The target was a winged helix-turn-helix domain-containing protein from Edaphovirga cremea.

Target sequence: MNNIEEFGFLIGDDVCVNVKQRTIVRISLDSSVKNYTFSAAMLTDTSMNLLVYLLKNANDNLVTKEELLQNIWDAHNLRSSNQRLWQVIKELKAKLAVIAVPDEFLNTSRGQGYIIPRQQIRTLYFG

Starting minibinder sequence: QKEKTPKELLRELYKLLRIMRKTKDKEESRRAFREFLETEEQLLDILRKENGGDYFLKFKVDPNQ

Nothing was tested in the laboratory; all structures and effects on binding were computed.

Mutant 1 introduced L37S and L57Y into the starting binder. L37, in helix 2, had rested against target N18 and F126, and L57, in the binder's strand, had formed a backbone hydrogen bond with target F38. Predicted affinity was higher, and this mutant became the template. S37 hydrogen-bonded to target N18 and Q21, while Y57 paired with the backbone of target A40, replacing binder Y55 there. A small hydroxyl group plausibly suited the two amides better than leucine did, although the mutations were not tested separately.

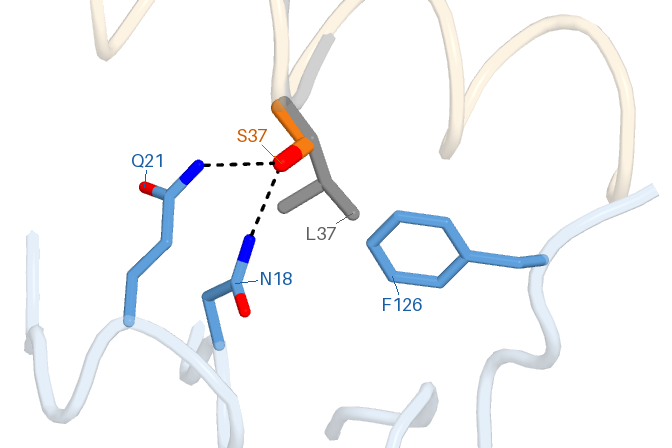
L37S beside target N18, Q21 and F126, with the old side chain in gray, the new one in orange and target residues in blue. Throughout, dashed lines are the polar contacts of just the one model drawn; only those that persist from model to model count as bonds in the text.

Mutant 2 combined R21I and F33L. R21, in helix 1, had hydrogen-bonded to target D13 and R122, and F33, in helix 2, had lain among target F7, G8, C16, N18 and L124 to F126. The calculation disfavored the pair. I21 made only packing contacts, and L33 no longer reached target G8, C16 or N18. Either the lost hydrogen bonds or poorer filling of this largely hydrophobic site could have been responsible.

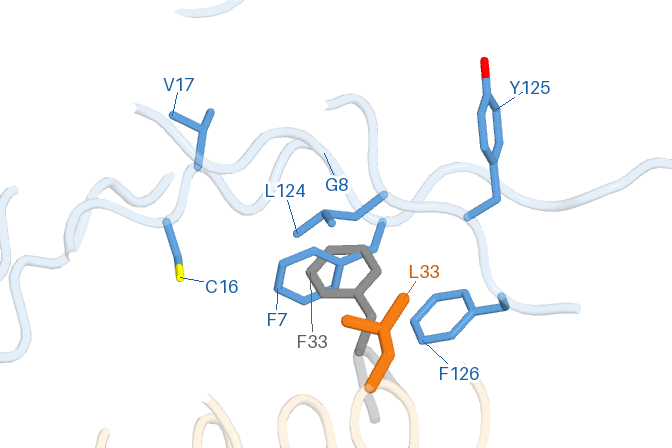
F33L among target F7, G8, C16, L124, Y125 and F126.

Mutant 3 carried L17Y, R21M, F36I and D62E. In helix 1, L17 had touched target D14 and R21 had bonded to target D13 and R122; F36 in helix 2 had covered target C16, V25 and I27, while D62 only grazed target N35. Predicted affinity was far lower. Y17 lay against target C16 and I27, I36 had no stable contact, M21 lacked the arginine's hydrogen bonds, and E62 stayed peripheral. Losing both polar anchoring and aromatic packing may explain the size of the drop.

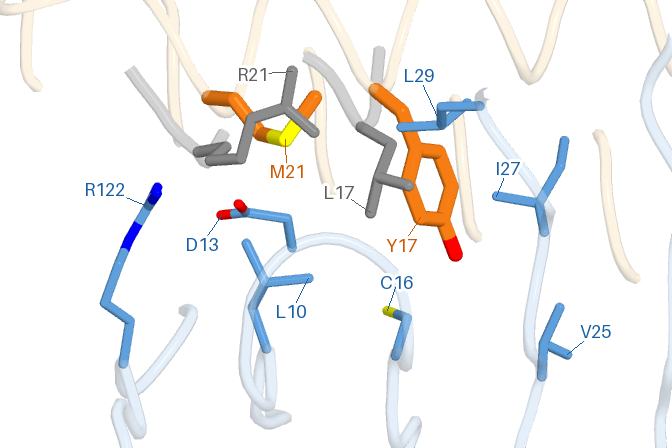
R21M and L17Y near target D13, C16, I27, L29 and R122.

Mutant 4 changed the start of the strand with Y55D and F56S. Y55 had contacted target M42, and F56 had leaned on target S39, V98 and I99. Predicted affinity was essentially unchanged, and the template was retained. D55 gained a backbone hydrogen bond with target M42 and a salt bridge with target K95, whereas S56 made little contact. The polar gains may have offset the lost packing.

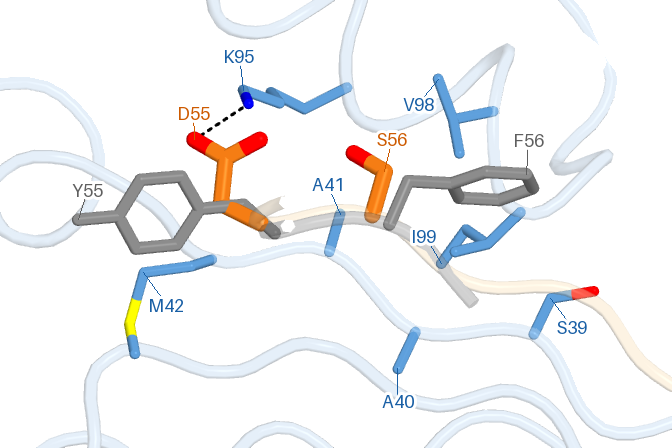
Y55D and F56S near target A40, M42, K95, V98 and I99.

Mutant 5 paired R11K with the reversion Y57L. R11, in helix 1, had lain against target Y36, and Y57 had bonded to the backbone of target A40. The calculation showed no clear preference. K11 kept its contact, L57 paired with target F38 again, and binder D54 reached target M42 and K95. Tyrosine thus seemed dispensable at position 57, pointing indirectly to L37S as the useful part of mutant 1.

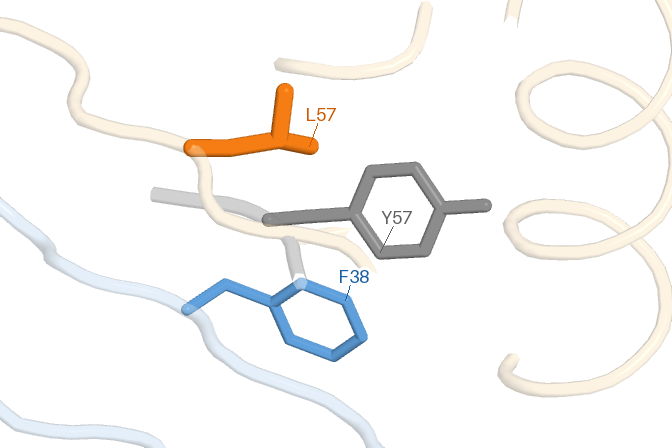
Y57L near target F38, with the old binder superimposed on the new pose.

Mutant 6 contained R11E, R34F, S37R and Y57S. R11 had touched target Y36, R34 in helix 2 had contacted target F126 and G127, S37 had bonded to target N18 and Q21, and Y57 had paired with target A40. This combination was disfavored by the calculation. R37 exchanged the serine's hydrogen bonds for a salt bridge with target E6, but approached the like charge of target K20. E11 and F34 retained packing, though the bond to target G127 vanished, and S57 lost its backbone pairing. Charge repulsion and a loosened strand were both plausible causes.

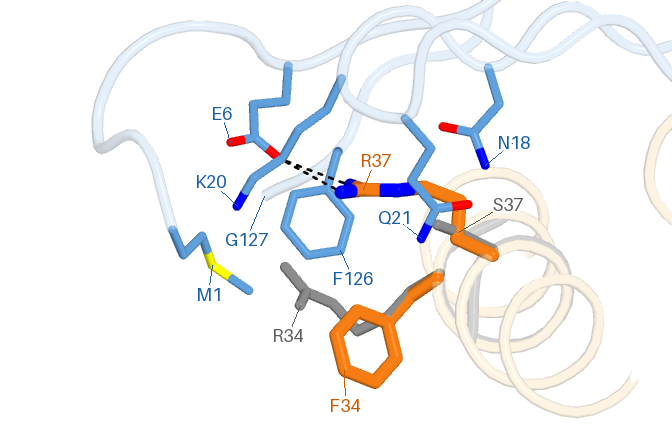
S37R and R34F near target E6, N18, K20, Q21, F126 and G127.

In mutant 7, the mutations were L13F and P63E. L13, in helix 1, had contacted target I27 and F38, and P63, just beyond the strand, had rested on target K34 and N35. Predicted affinity fell. F13 kept the same partners, but binder L10 and L17 lost contacts, and E63 only brushed target K34. The larger ring may have displaced helix 1, or the glutamate may have loosened the tail.

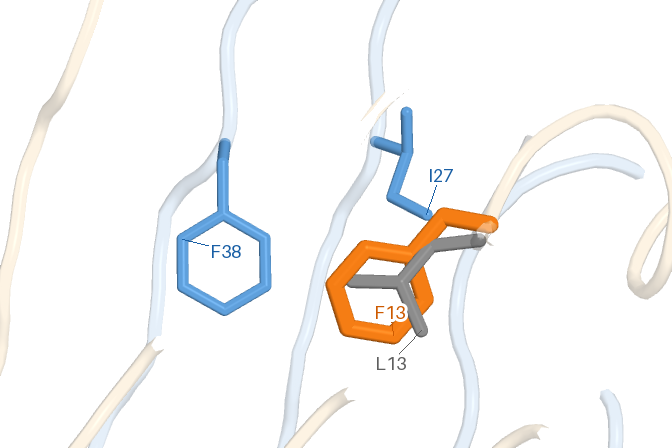
L13F against target I27 and F38.

Mutant 8 comprised Y14V, R34T, L47F and Y55F. Y14, in helix 1, had spanned target I27, L29 and Y36; R34 had met target F126 and G127, L47 in helix 2 had touched target F38, and Y55 had touched target M42. There was no appreciable change in predicted affinity. T34 and F47 preserved their contacts, but V14 reached only target Y36 and F55 made little contact. The contacts did not explain why these losses were tolerated.

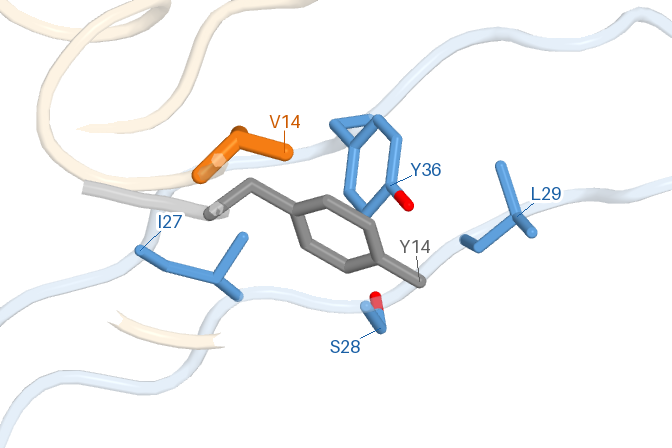
Y14V near target I27, S28, L29 and Y36.

Mutant 9 brought together E40L, Y55D, F56S and P63A. E40, in helix 2, had hydrogen-bonded to target T23 and touched target V25. Y55 had contacted target M42, F56 target S39, V98 and I99, and P63 target K34 and N35. The calculation favored this mutant, which became the template. L40 lay against target V25 and F38, and D55 again bonded to target M42 and K95, with S56 beside target A41. A63, which has the amide hydrogen that proline lacks, formed a backbone hydrogen bond with target K34 and touched target Y36. Since Y55D with F56S had been neutral, the gain probably involved the better hydrophobic match at position 40, the extended backbone pairing at position 63, or both.

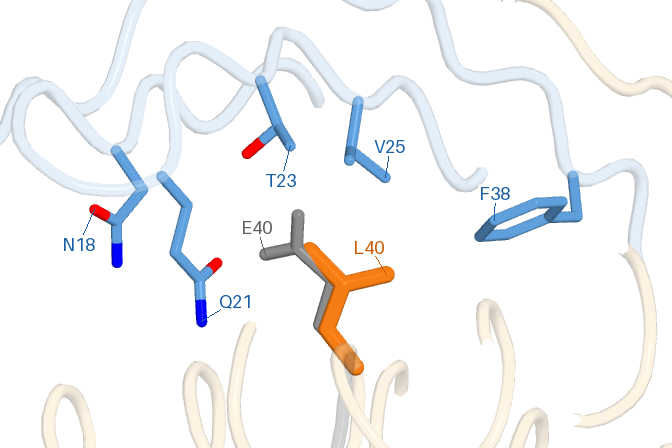
E40L near target T23, V25 and F38.

Mutant 10 applied L17Y and R31I to the new template. L17 had touched target D14, while R31 in helix 2 had scarcely reached target G127. Predicted affinity was lower. Y17 hydrogen-bonded to the backbone of target G12, D14 and V15, and I31 had no lasting contact. Binder F33, however, lost target C16 and N18, so accommodating the tyrosine may have disturbed neighboring packing. Both mutants containing L17Y were disfavored.

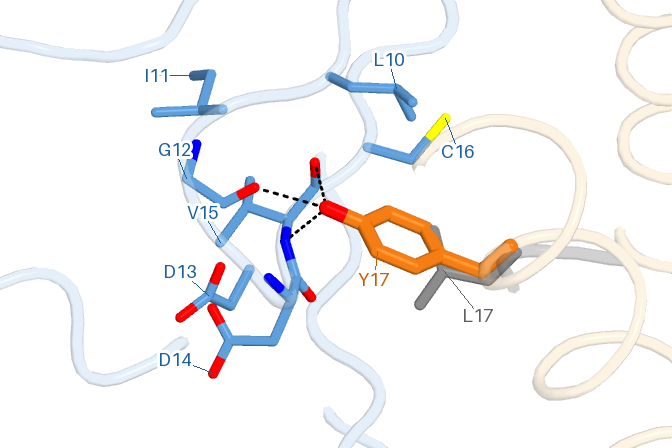
L17Y beside target L10, G12, D13, D14, V15 and C16.

Mutant 11 carried R11M, S29V, R34P and L40V. R11 had contacted target Y36, S29 had lain at the fringe near target L124, R34 had touched target F126, and L40 had bridged target V25 and F38. The set was disfavored by the calculation. M11 and P34 kept their partners and V29 remained marginal, but V40 no longer reached target F38. The shorter side chain, or a proline straining helix 2, could account for the result.

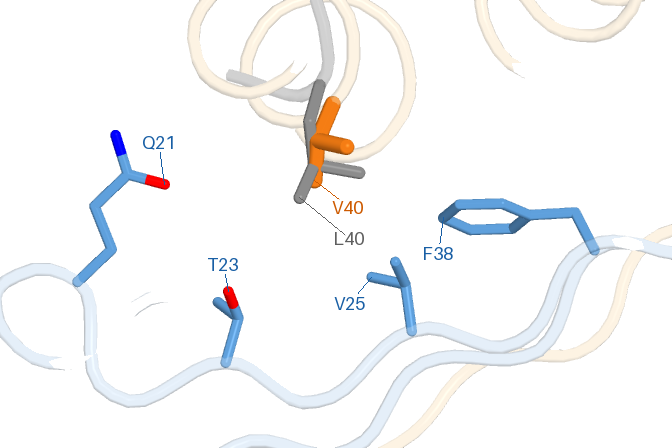
L40V near target V25 and F38.

Mutant 12 combined L17A and F59P. L17 had contacted target D14, and F59, in the middle of the strand, had met target F38 through both packing and backbone hydrogen bonding. Predicted affinity decreased. A17 made almost no contact, and P59 touched target F38 and S39 without the backbone bond. Proline cannot donate such a bond and probably interrupted the strand pairing, although the truncation at position 17 may have contributed.

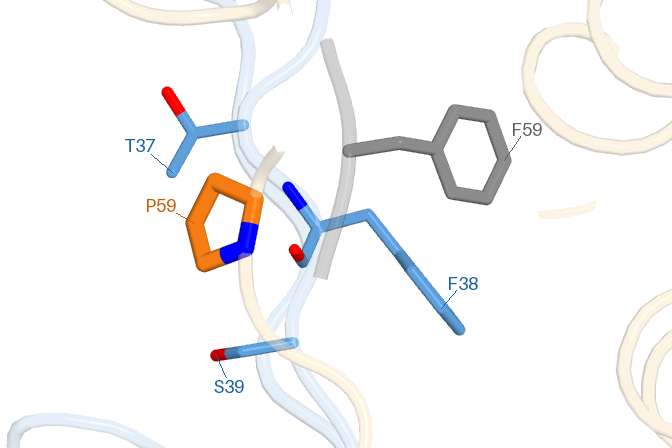
F59P beside target T37, F38 and S39.

Mutant 13 introduced L10Y, R30L, R31E and L40M. Binder L10, in helix 1, had sat among target I27, Y36 and F38. R30 had contacted target Y125 and G127, R31 had been peripheral, and L40 had touched target V25 and F38. The calculation disfavored the combination. L30 lay along target L124 to F126, E31 had no stable partner, and M40 kept the leucine's contacts and added target Q21. Both Y10 and binder L13 lost target I27, suggesting that tyrosine fitted poorly under helix 1. Removing two arginines near the target's C-terminal carboxylate may also have mattered.

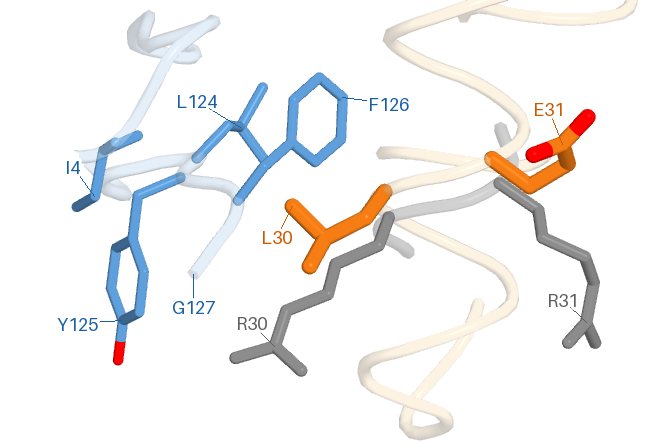
R30L and R31E near target L124, Y125, F126 and G127.

In mutant 14, Y14I was paired with R30N. Y14 had covered target I27 to L29 and Y36, and R30 had lain against target Y125 and G127. Predicted affinity stayed about level, and neither mutation was kept. I14 retained target I27 and Y36, while N30 hydrogen-bonded to the backbone of target Y125 and G127. As in mutant 8, an aromatic ring appeared unnecessary at position 14.

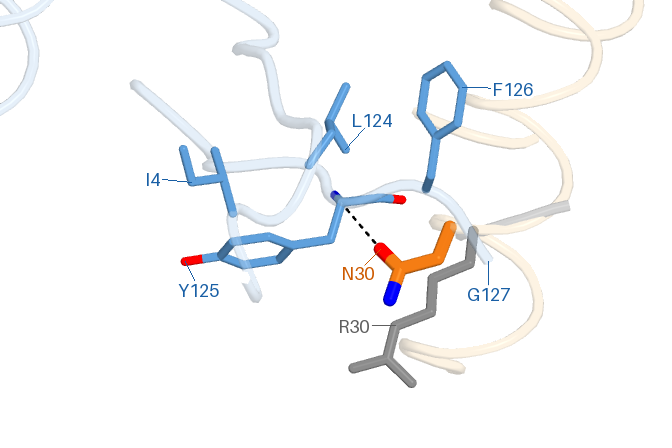
R30N near target Y125, F126 and G127.

Mutant 15 contained F59L and A63W. F59 had paired with target F38, and A63 had paired with target K34 while touching target Y36. The calculation neither favored nor disfavored it. Both backbone bonds survived, and W63 also reached target L29. Main-chain pairing seemed to matter more here than side-chain size.

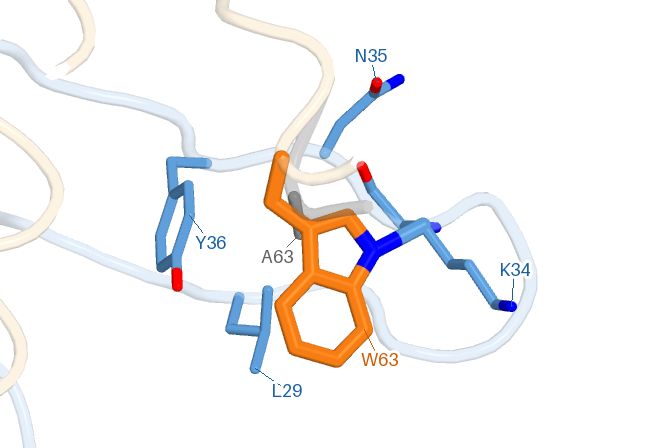
A63W near target L29, K34 and Y36.

Mutant 16 comprised R11Q, R34V, F36Y and Y57W. R11 had touched target Y36, R34 target F126, and F36 target C16 and I27, while Y57 had paired with target A40. Predicted affinity was comparable to the template's. Q11 and V34 kept their contacts, binder Y36 retained only target C16, and W57 preserved the backbone bond while adding contact with target M42. Keeping rings at positions 36 and 57 may have limited the disturbance.

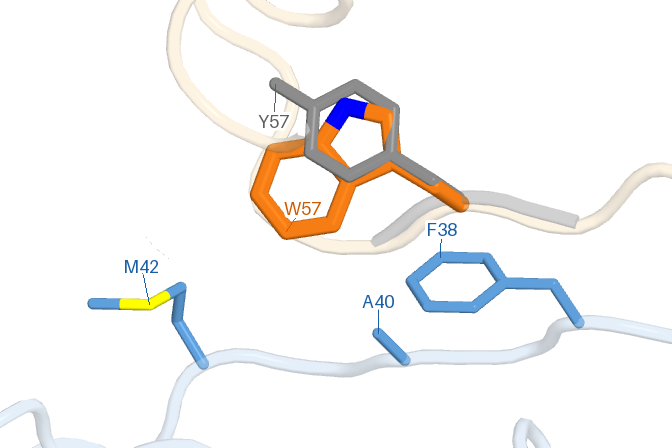
Y57W near target F38, A40 and M42.

Mutant 17 combined M20D and A63L. M20, in helix 1, had rested on target L124 and made a backbone hydrogen bond to target R122; A63 had contacted target K34 and Y36. Lower affinity was predicted. D20 formed a salt bridge with target R122, but the packing on target L124 disappeared, as did the backbone bonds from binder positions 20 and 21. L63 behaved much like the tolerated W63, making the charge introduced beside a hydrophobic patch the likelier cause.

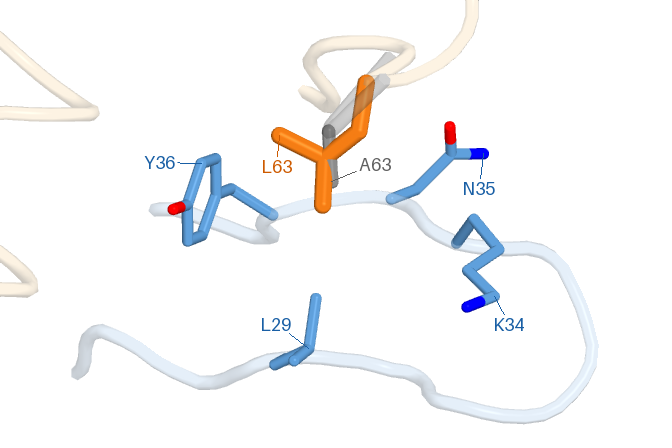
A63L near target L29, K34 and Y36.

Mutant 18 carried D55N and S56E. D55 had bonded to target M42 and K95, and S56 had touched target A41. The calculation was indifferent to the exchange. N55 kept the backbone bond, while E56 took over the salt bridge with target K95 and contacted target V98. The acidic group could apparently be supplied from either position.

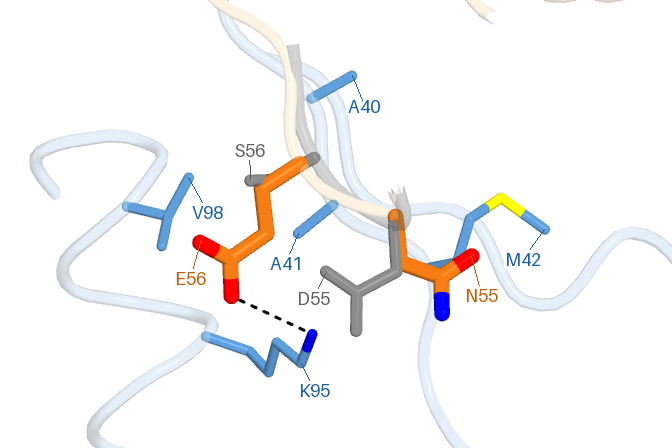
D55N and S56E near target A41, M42, K95 and V98.

Mutant 19 introduced Y14W, S56L, Y57M and A63D. Y14 had covered target I27 to L29 and Y36, S56 had touched target A41, and Y57 and A63 had paired with target A40 and K34, respectively. Predicted affinity was lower. W14 kept most contacts, L56 reached target V98, and M57 preserved its backbone bond, but D63 detached from the target. Release of the strand's end was a plausible cause, consistent with the weak contact of E63 in mutant 7.

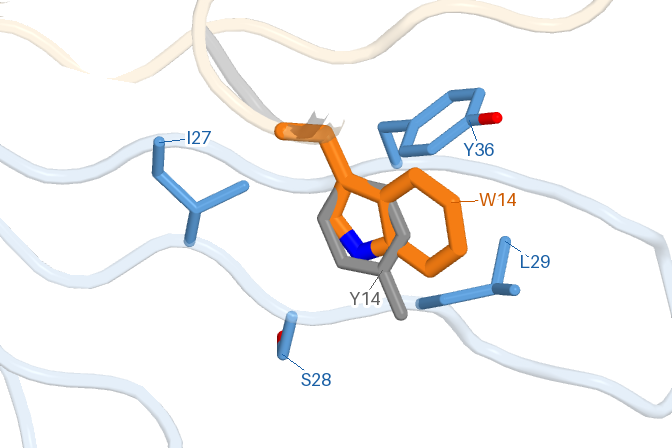
Y14W near target I27, S28, L29 and Y36.

The best design overall was mutant 9, which carried L37S, E40L, Y55D, F56S, L57Y and P63A. Its interface was modelled with confidence, and its predicted affinity was higher than that of the starting binder.

Final sequence: QKEKTPKELLRELYKLLRIMRKTKDKEESRRAFREFSETLEQLLDILRKENGGDDSYKFKVDANQ

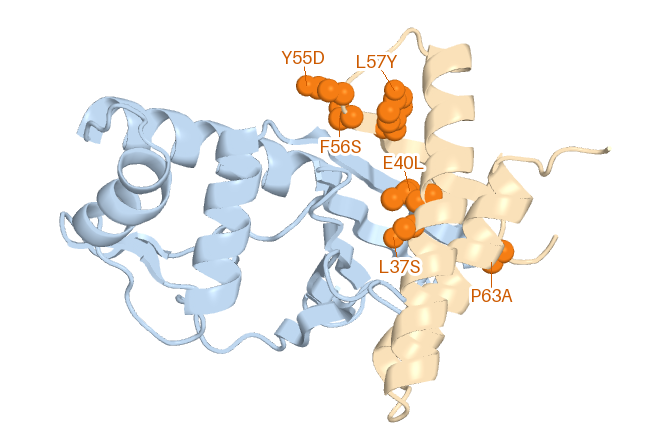
The final complex, with the target in pale blue, the binder in pale orange and side chains that differ from the start as orange spheres.

Taken together, the predictions favored two helices covering the target's hydrophobic strand surface, with a binder strand paired along target K34 to M42. Most preferences were inferred from combined mutations. On the helices, the favored pattern was leucine at binder positions 10, 13 and 40 over target V25, I27 and F38, leucine at 17, aromatic rings at 33 and 36 around target C16, and methionine at 20 against target L124. Polar contacts came from binder R21 toward target D13 and R122, and from the small S37 toward target N18 and Q21. Binder positions 55, 57, 59, 61 and 63 supplied backbone hydrogen bonds, and an acid at 55 or 56 complemented target K95 without a clear gain of its own. Positions 11, 14 and 34 tolerated several side chains. The calculation disfavored designs with bulkier rings at 10, 13 or 17, smaller aliphatic residues at 17, 33, 36 or 40, loss of R21, arginine at 37, an acid at 20 or 63, or proline within helix 2 or the paired strand.